# Designing a minibinder for Clostridioides difficile alanine racemase

Alanine racemase supplies D-alanine for the bacterial cell wall. The target sequence may represent just one domain: MYPRLEIDIEKLKHNAKLISQMCHERNIKISFVTKSFCAQKEVVKAICSEGIDHIADSRIQNLKNLQDINLPKILIRIPMLSELEEVINYCDISFNSELGTIKKLNELCESKNIIHKIVLMFDLGDLREGYFYEEDFFIM

The site spans helices, strands and loops. The starting 74-residue minibinder pairs its second strand with a target strand and sets helices alongside. Its sequence is: MIEEKAGKAKTKEAKKLLAEMFLEYAKGDEEKKKAAADFKKALESSDDFELQEDENGEKTIFLDLPPFSALVKS

Predicted starting complex, target first:
């Protein structure tokens, strides 16, 4: 629909500021889901500079490519066990619901002295709720 | 199946919440009302966002790029 996207960075920053202000006035945090836009770092940086609280993506590689942006990174899916080292390296927060995964994640975080936060997902019939849960996996 | 239902419900609820926030923000200001209408239209065309709530009642809205661009084209 917009093959020659005329991205006006200052207008994007304005909109990000407006949206984040309206969300924050209501105690709502806002996360930017990067998807395929992770390769357009100038766009991502412009949006993230104006009060955005997190960067989110379902692909760890996308979050890895955005490590130079100093915002928490959220993996918005339940990781596989084989992915957990990448998760603690490139994500600050991940969605989780399985005890086995959470236990292994805790073991890895403890062994590397890394703090990783989880969002616990509950399946409540027709309505699915996710809790954004901050948990220190090191109890010292 | 269950994930699809929950996602659609959260997406619809989040779109309504954001639209209501913009309308309240724009109350009494005609230029803000136009921006709010444009934003609401962009949200209605997007399927890629949802609302999450933490244990303290704090909500997080996940948005992709199209809603951010909609407010610029006035």
């Amino acid at each position: 629909m917009y093959p020659r996207l005329e991205i006006d960075i200052e207008k994007l920053k304005h909109n990000a500021k407006l949206i984040s202000q309206m969300c924050h006035e209501r105690n709502i945090k806002i996360s930017f889901v990067t998807k395929s836009f992770c390769a357009q770092k100038e766009v991502v940086k412009a949006i993230c500079s104006e009060g955005i609280d997190h960067i989110a993506d379902s692909r760890i590689q996308n979050l890895k490519n955005l490590q130079d942006i100093n915002l928490p990174k959220i993996l918005i899916r339940i990781p596989m066990l084989s992915e957990l080292e990448e998760v603690i390296n490139y994500c600050d927060i991940s969605f989780n619901s399985e005890l086995g995964t959470i236990k292994k994640l805790n073991e890895l975080c403890e062994s590397k002295n890394i703090i990783h936060k989880i969002v616990l997902m509950f399946d409540l019939g027709d309505l699915r709720e996710g809790y954004f849960y901050e948990e220190d996996f090191f109890i010292m | 199946m269950i994930e699809e239902k929950a996602g659609k419900a959260k997406t619809k609820e989040a779109k309504k919440l954001l639209a209501e926030m913009f309308l309240e923000y724009a109350k009494g200001d005609e230029e803000k009302k136009k921006a709010a209408a444009d934003f609401k239209k962009a949200l209605e065309s997007s399927d890629d966002f949802e609302l999450q709530e933490d244990e303290n009642g704090e909500k997080t809205i996940f948005l992709d790029l199209p809603p951010f661009s909609a407010l610029v084209k006035s």

Every structure and binding outcome here is a computational prediction, not a measurement. Replacements are always in the binder, and each variant is compared with the baseline, the best design so far.

## Variant 1

Do K10Y, L63F and D64L make the association less stable? Yes, predicted stability falls.

In the baseline, binder Lys10 rests against target Arg128 and Glu129, binder Leu63 pairs backbones with target Ser31 and Val33, and binder Asp64 forms a salt bridge with target Lys35. The variant has no reliable pose, so crowding and the loss of Asp64's charge are only possible causes.

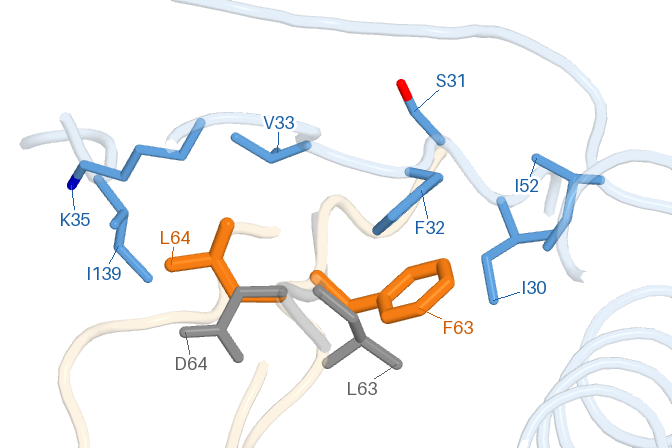
L63F and D64L near target Ile30, Ser31, Val33 and Lys35, with old side chains gray, new ones orange and target residues blue. Dashes in these pictures mark polar contacts in a single prediction; the text counts only contacts that most of the models share.

## Variant 2

Are K10S and L63I harmful or helpful to the complex? Neither, as modelled.

Binder Ser10 gives up the lysine's contacts, while Ile63, similar in size to leucine, keeps the strand pairing and the packing on target Ile30. The pose shifts, and new contacts with target Phe132, Tyr133 and Phe137 may compensate.

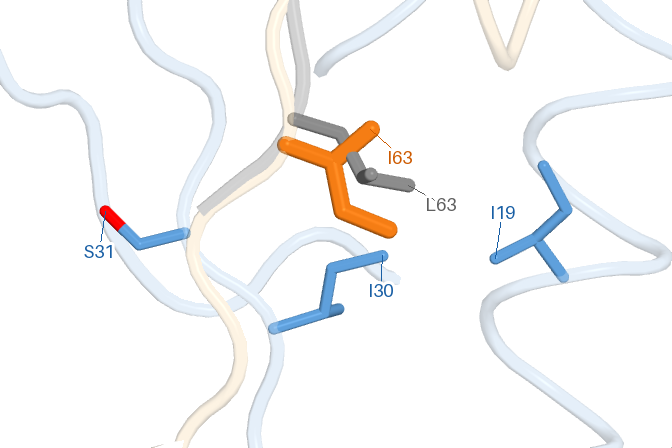
L63I with target Ile19, Ile30 and Ser31.

## Variant 3

What do E50D, E58I and S69E do to the interaction? Nothing notable; it is predicted to hold.

The pose shifts. Binder Ile58 still lies against target Lys29 but cannot form a salt bridge, suggesting that this charge pair is dispensable. Binder Asp50 loses a faint contact with target Phe95, and Glu69, like the serine, only grazes the target.

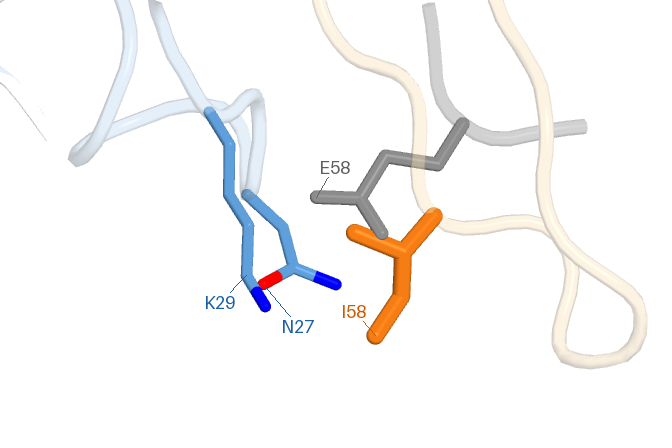
E58I with target Asn27 and Lys29.

## Variant 4

What is the predicted effect of Q52L and V72I on binding? Neutral.

Binder Gln52 only brushes target Phe95, Met121 and Gly130, and binder Val72 brushes target Asn15. In the shifted pose neither replacement makes steady contact, so the added hydrophobic surface apparently goes unused.

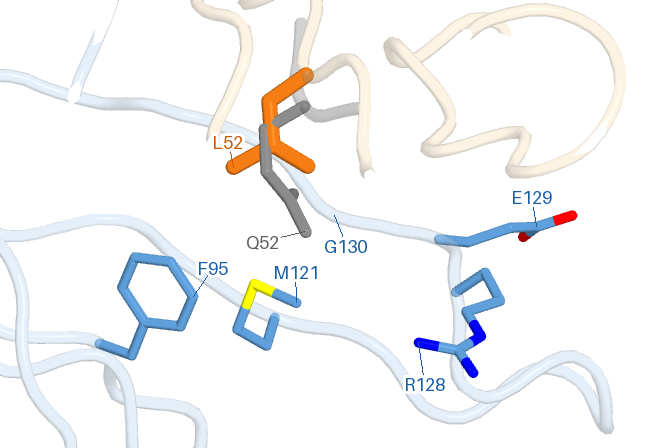
Q52L with target Phe95, Met121 and Gly130.

## Variant 5

Would the Q52L, L63I variant bind more weakly than the baseline, or more strongly? Probably neither; the predictions are roughly equal.

Binder Leu52 now reaches target Phe95, and Ile63 again preserves the strand pairing. Binder Ile61 gains target Ile30 while binder Phe22 loses target Ile19, hydrophobic changes that may cancel.

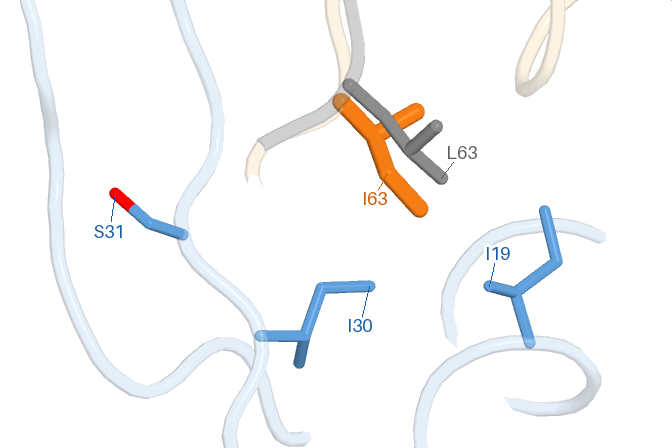
L63I beside target Ile19, Ile30 and Ser31.

## Variant 6

Do F62H and L71I make the association less stable? No, computed stability is about the same.

Binder Phe62 covers a largely hydrophobic target patch including Val33, Ala56, Ile74, Ile76 and Phe95. His62 trades this for a hydrogen bond to target Ser31. Binder Ile71 loses target Leu18 but gains a backbone hydrogen bond to target Asn15. The pose shifts, and the new bonds may offset the lost packing.

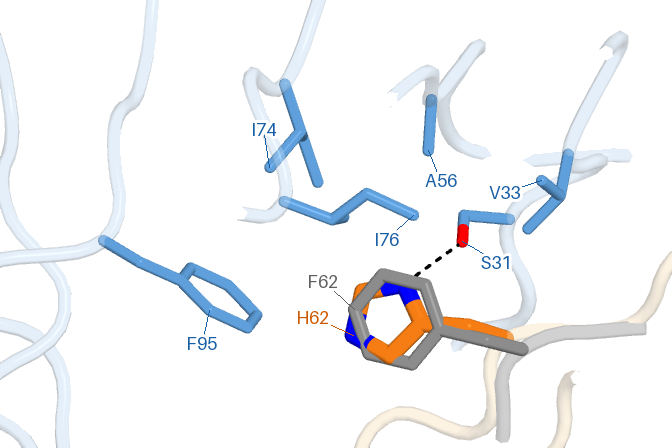
F62H with target Ser31, Val33, Ile76 and Phe95.

## Variant 7

Are F22Y, F62R and L65M harmful or helpful? They are roughly neutral in the prediction.

Binder Tyr22 keeps target Leu18 but loses Ile19 and Met22. Binder Arg62 retains target Ser31, Val33 and Phe95, plausibly through its long aliphatic stem. Binder Met65 exchanges target Val43 for Phe32 and Ile47. Position 62 again appears tolerant, though other replacements could mask a cost.

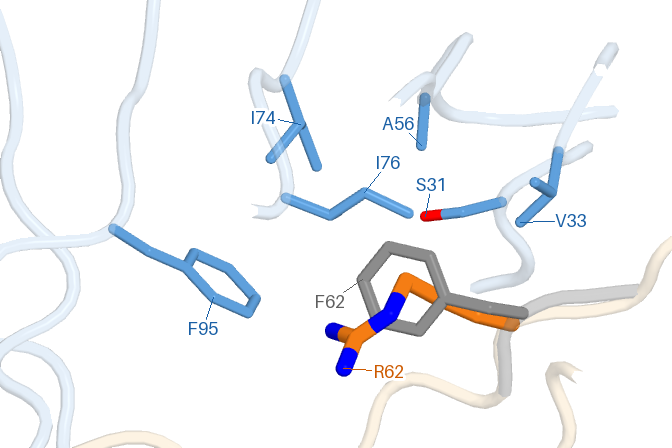
F62R with target Ser31, Val33, Ile76 and Phe95.

## Variant 8

What do L18W and I61D do to the interaction? They loosen it greatly, the prediction says.

Binder Leu18 only skims target Cys23, whereas binder Ile61 sits against target Ile28 and pairs backbones with target Lys29 and Ser31. No trustworthy pose emerges. Aspartate, charged and a poor strand former, seems ill suited here, but the bulky tryptophan could also be responsible.

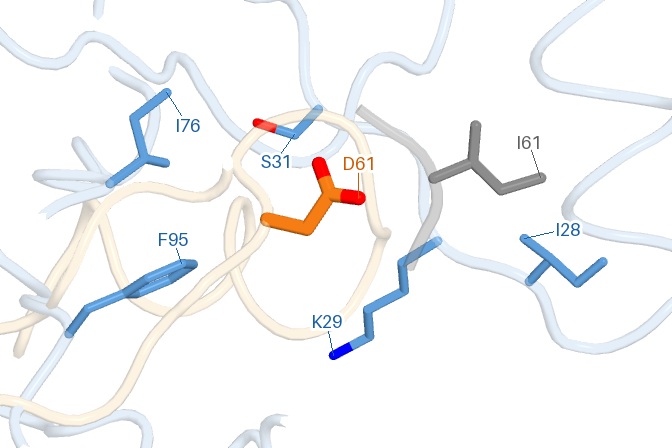
I61D near target Ile28, Lys29 and Ser31, with the variant laid onto the earlier design's pose.

## Variant 9

What is the computed effect of K5E and A6E on binding? Neutral.

Binder Lys5 grazes target Asp126 and binder Ala6 touches target Arg128; neither glutamate makes steady contact. The pose shifts, with some packing lost and some gained along the binder's second strand. These loop contacts seem to contribute little.

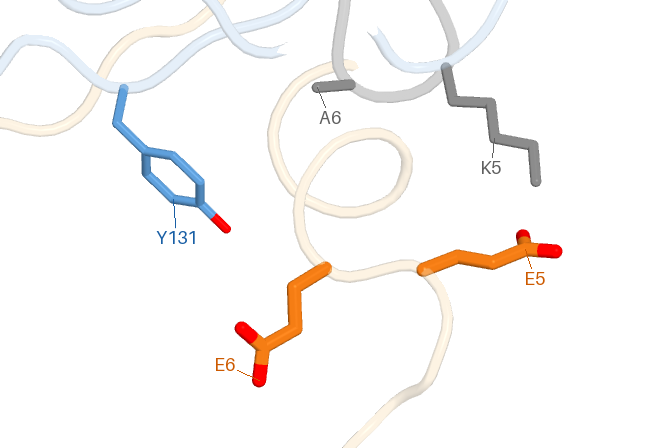
K5E and A6E with target Tyr131, the old binder laid onto the new pose.

## Variant 10

Would the A9E, E50F variant bind more weakly or more strongly? More strongly, by prediction, and it becomes the baseline.

Binder Glu50 hardly reaches target Phe95, but Phe50 packs against both target Phe95 and Ile76. Binder Glu9 loses the alanine's faint touch on target Leu127. Exchanging a charge for a ring beside hydrophobic residues is the likelier benefit, although the replacements are not tested separately.

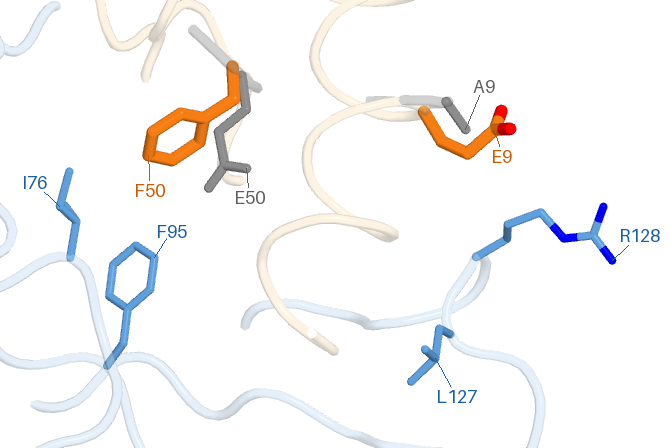
E50F and A9E with target Ile76, Phe95, Leu127 and Arg128.

## Variant 11

Do K5R and E24K make the association less stable? Yes, the modelled complex is less stable.

Binder Arg5, unlike the lysine, engages the target, hydrogen bonding to the backbone of Arg128 and Gly130, but it brings positive charge close to target Arg128. Binder Lys24 loses the glutamate's light contact with target Arg26. Unfavorable charge placement may outweigh the new bonds.

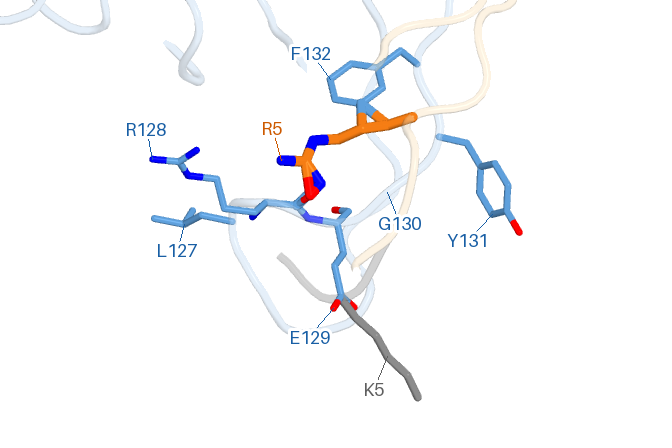
K5R with target Arg128, Gly130 and Phe132, the old binder laid onto the new pose.

## Variant 12

Are K12E and Y25W harmful or helpful? Helpful, as computed, and both carry forward.

Binder position 12 makes no steady contact either way. Binder Trp25 lies on target Leu18 and Met22, as the tyrosine does. Its larger ring may cover them better, but the unchanged contacts do not explain the gain.

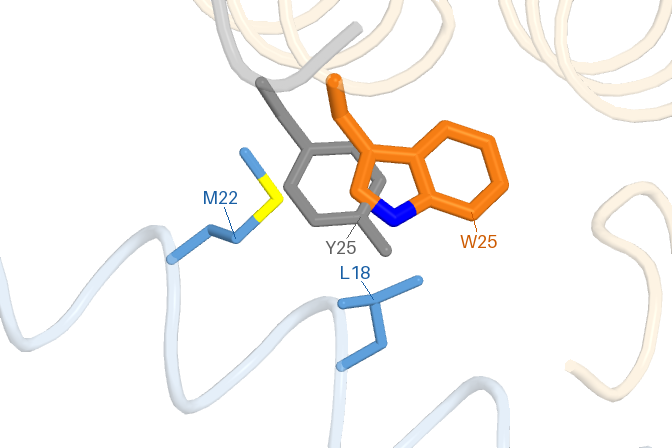
Y25W with target Leu18 and Met22.

## Variant 13

What do I2V, I61V and S69M do to the interaction? They are predicted to tighten it, and all three join the baseline.

Binder Met69 packs against target Ile7, whereas the serine only brushes target Leu12 and Asn15. Binder Val61, strand-friendly like isoleucine, keeps the backbone pairing and the contacts with target Ile28 and Ile30. Binder position 2 remains unengaged. Methionine's hydrophobic reach is a plausible but unisolated cause.

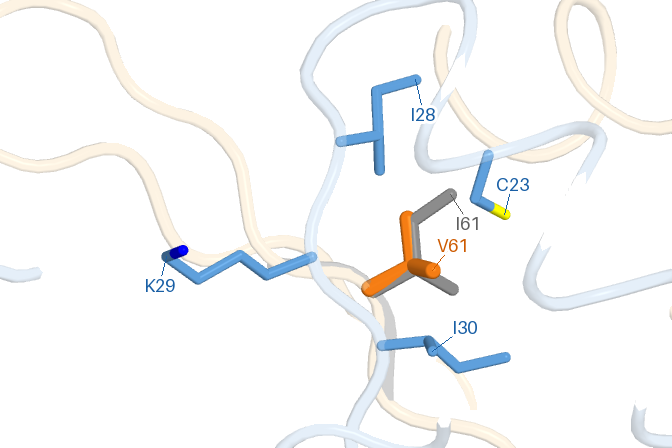
I61V with target Ile28, Lys29 and Ile30.

## Variant 14

What is the predicted effect of K5I and E9Y on binding? Negative.

Both binder positions go from no steady contact to several: Ile5 meets target Lys117, Ile118 and Val119, and Tyr9 meets target Phe95, Met121 and Arg128. The pose shifts, and the binder's N-terminus pairs with target backbone. More contacts need not mean a better design; the rearrangement may carry a cost.

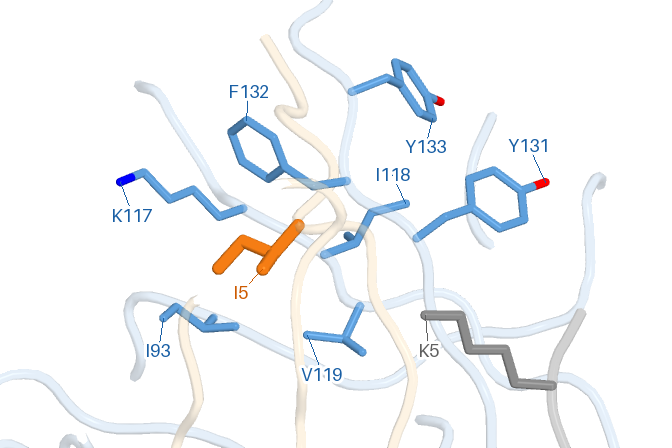
K5I with target Lys117, Ile118 and Val119, the old binder laid onto the new pose.

## Variant 15

Would the A6K, E9Y variant bind more weakly or more strongly? More weakly, the modelling suggests.

Binder Lys6 grazes target Leu120, where the alanine grazes target Tyr131. Binder Tyr9 settles on target Phe95, Met121 and Phe132, and the pose moves again. The recurrence casts suspicion on the tyrosine.

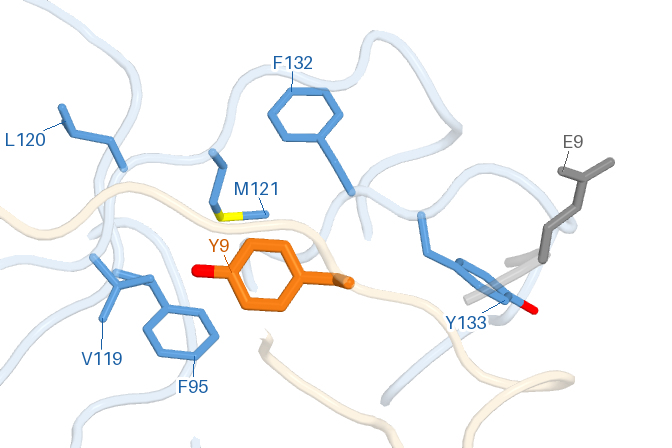
E9Y with target Phe95, Met121 and Phe132, the old binder laid onto the new pose.

## Variant 16

Do G7A and K8T make the association less stable? No, predicted stability barely changes.

Binder Gly7 and Lys8 both skim target Glu129, and neither replacement holds a steady contact. There is apparently little to lose here.

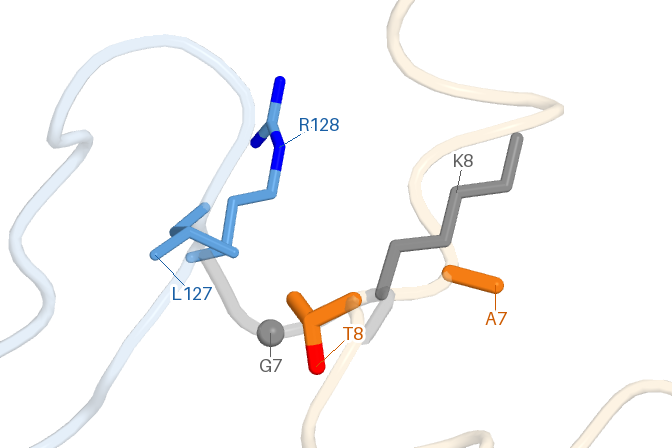
G7A and K8T with target Leu127 and Arg128, the old binder laid onto the new pose.

## Variant 17

Are E9Y and A35E harmful or helpful? Harmful, in the prediction.

Binder Glu35 adds a hydrogen bond to target His14, beyond the alanine's reach, and binder Tyr9 again finds target Phe95, Met121 and Phe132. The pose shifts and binder Leu65 loses target Val43, so the additions may disturb established packing.

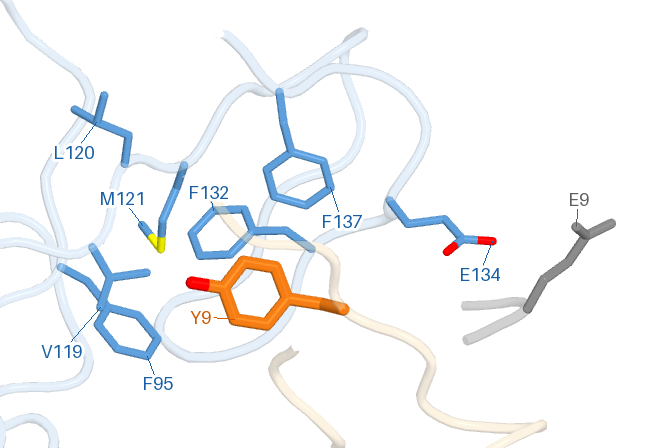
E9Y beside target Phe95, Met121 and Phe132, the old binder laid onto the new pose.

## Variant 18

What do E4I and E9Y do to the interaction? They are expected to loosen it.

Binder Ile4 engages target Ile118, Leu120 and Tyr133, which the glutamate does not. Binder Tyr9 spreads over target Phe95 and nearby residues, the pose shifts, and binder Phe50 loses target Ile76. Tyr9 is never tested alone, but its consistent showing suggests that it draws the binder into a poorer arrangement.

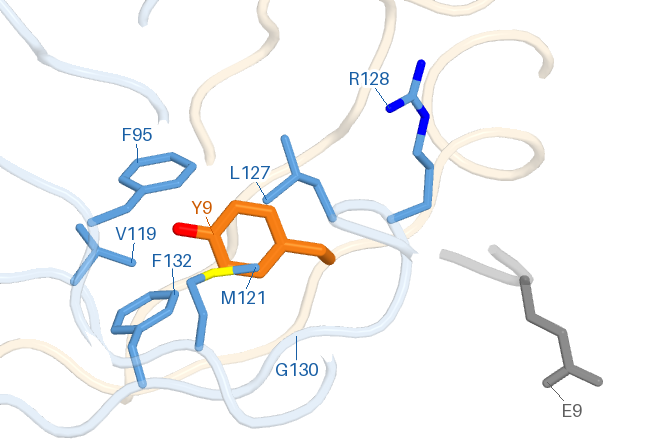
E9Y with target Phe95, Val119, Met121 and Phe132, the old binder laid onto the new pose.

## Variant 19

What is the modelled effect of D48G and V72A on binding? Negative.

Binder Gly48 gives up the aspartate's salt bridge with target Lys35 and its packing on target Val33. In this baseline, binder Val72 rests on target His14 and makes a backbone hydrogen bond to target Asn15; Ala72 keeps neither. Either truncation could explain the decline.

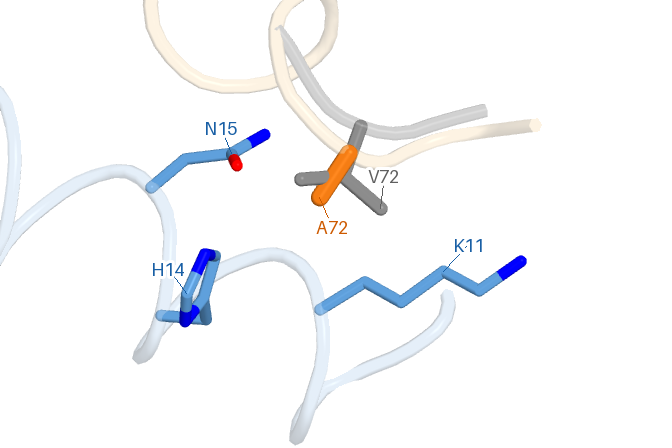
V72A with target Lys11, His14 and Asn15.

## What the target wants

Variant 13 is the best design, with a confidently modelled interface and far better predicted binding than the start. It carries I2V, A9E, K12E, Y25W, E50F, I61V and S69M: MVEEKAGKEKTEEAKKLLAEMFLEWAKGDEEKKKAAADFKKALESSDDFFLQEDENGEKTVFLDLPPFMALVKS

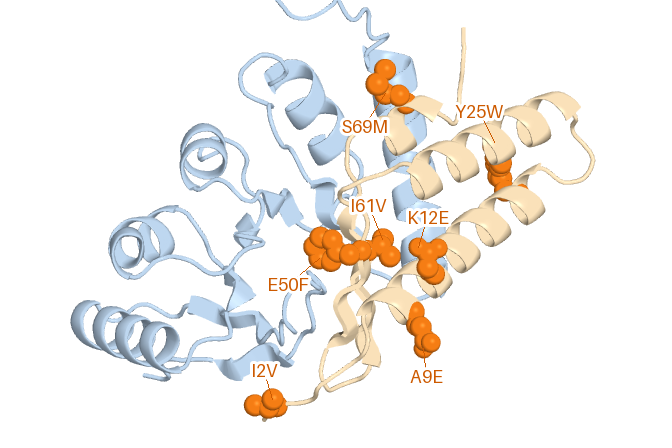
The final complex, with the target pale blue, the binder pale orange and side chains that differ from the start as orange spheres.

The predictions favor pairing binder residues 59, 61 and 63 with the backbone of target Lys29, Ser31 and Val33, using valine or isoleucine at 61 and leucine or isoleucine at 63. Binder Phe50 and Phe62 cover the hydrophobic patch around target Ile76, though position 62 seems to tolerate polar alternatives.

They also favor hydrophobic cover for the target helices. Binder Met21, Phe22, Trp25, Phe39 and Leu71 gather around target Leu18, Ile19 and Met22, while binder Leu65 and Phe68 meet target Phe32 and its neighbors, and binder Met69 reaches target Ile7. At the edges, they support keeping binder Asp48 opposite target Lys35 and binder Val72 beside target His14.

Judging from combined replacements, they disfavor aspartate at binder position 61, phenylalanine at 63 together with loss of Asp64, added positive charge near target Arg26 and Arg128, and tyrosine at binder position 9, whose extra contacts repeatedly come with a shifted pose.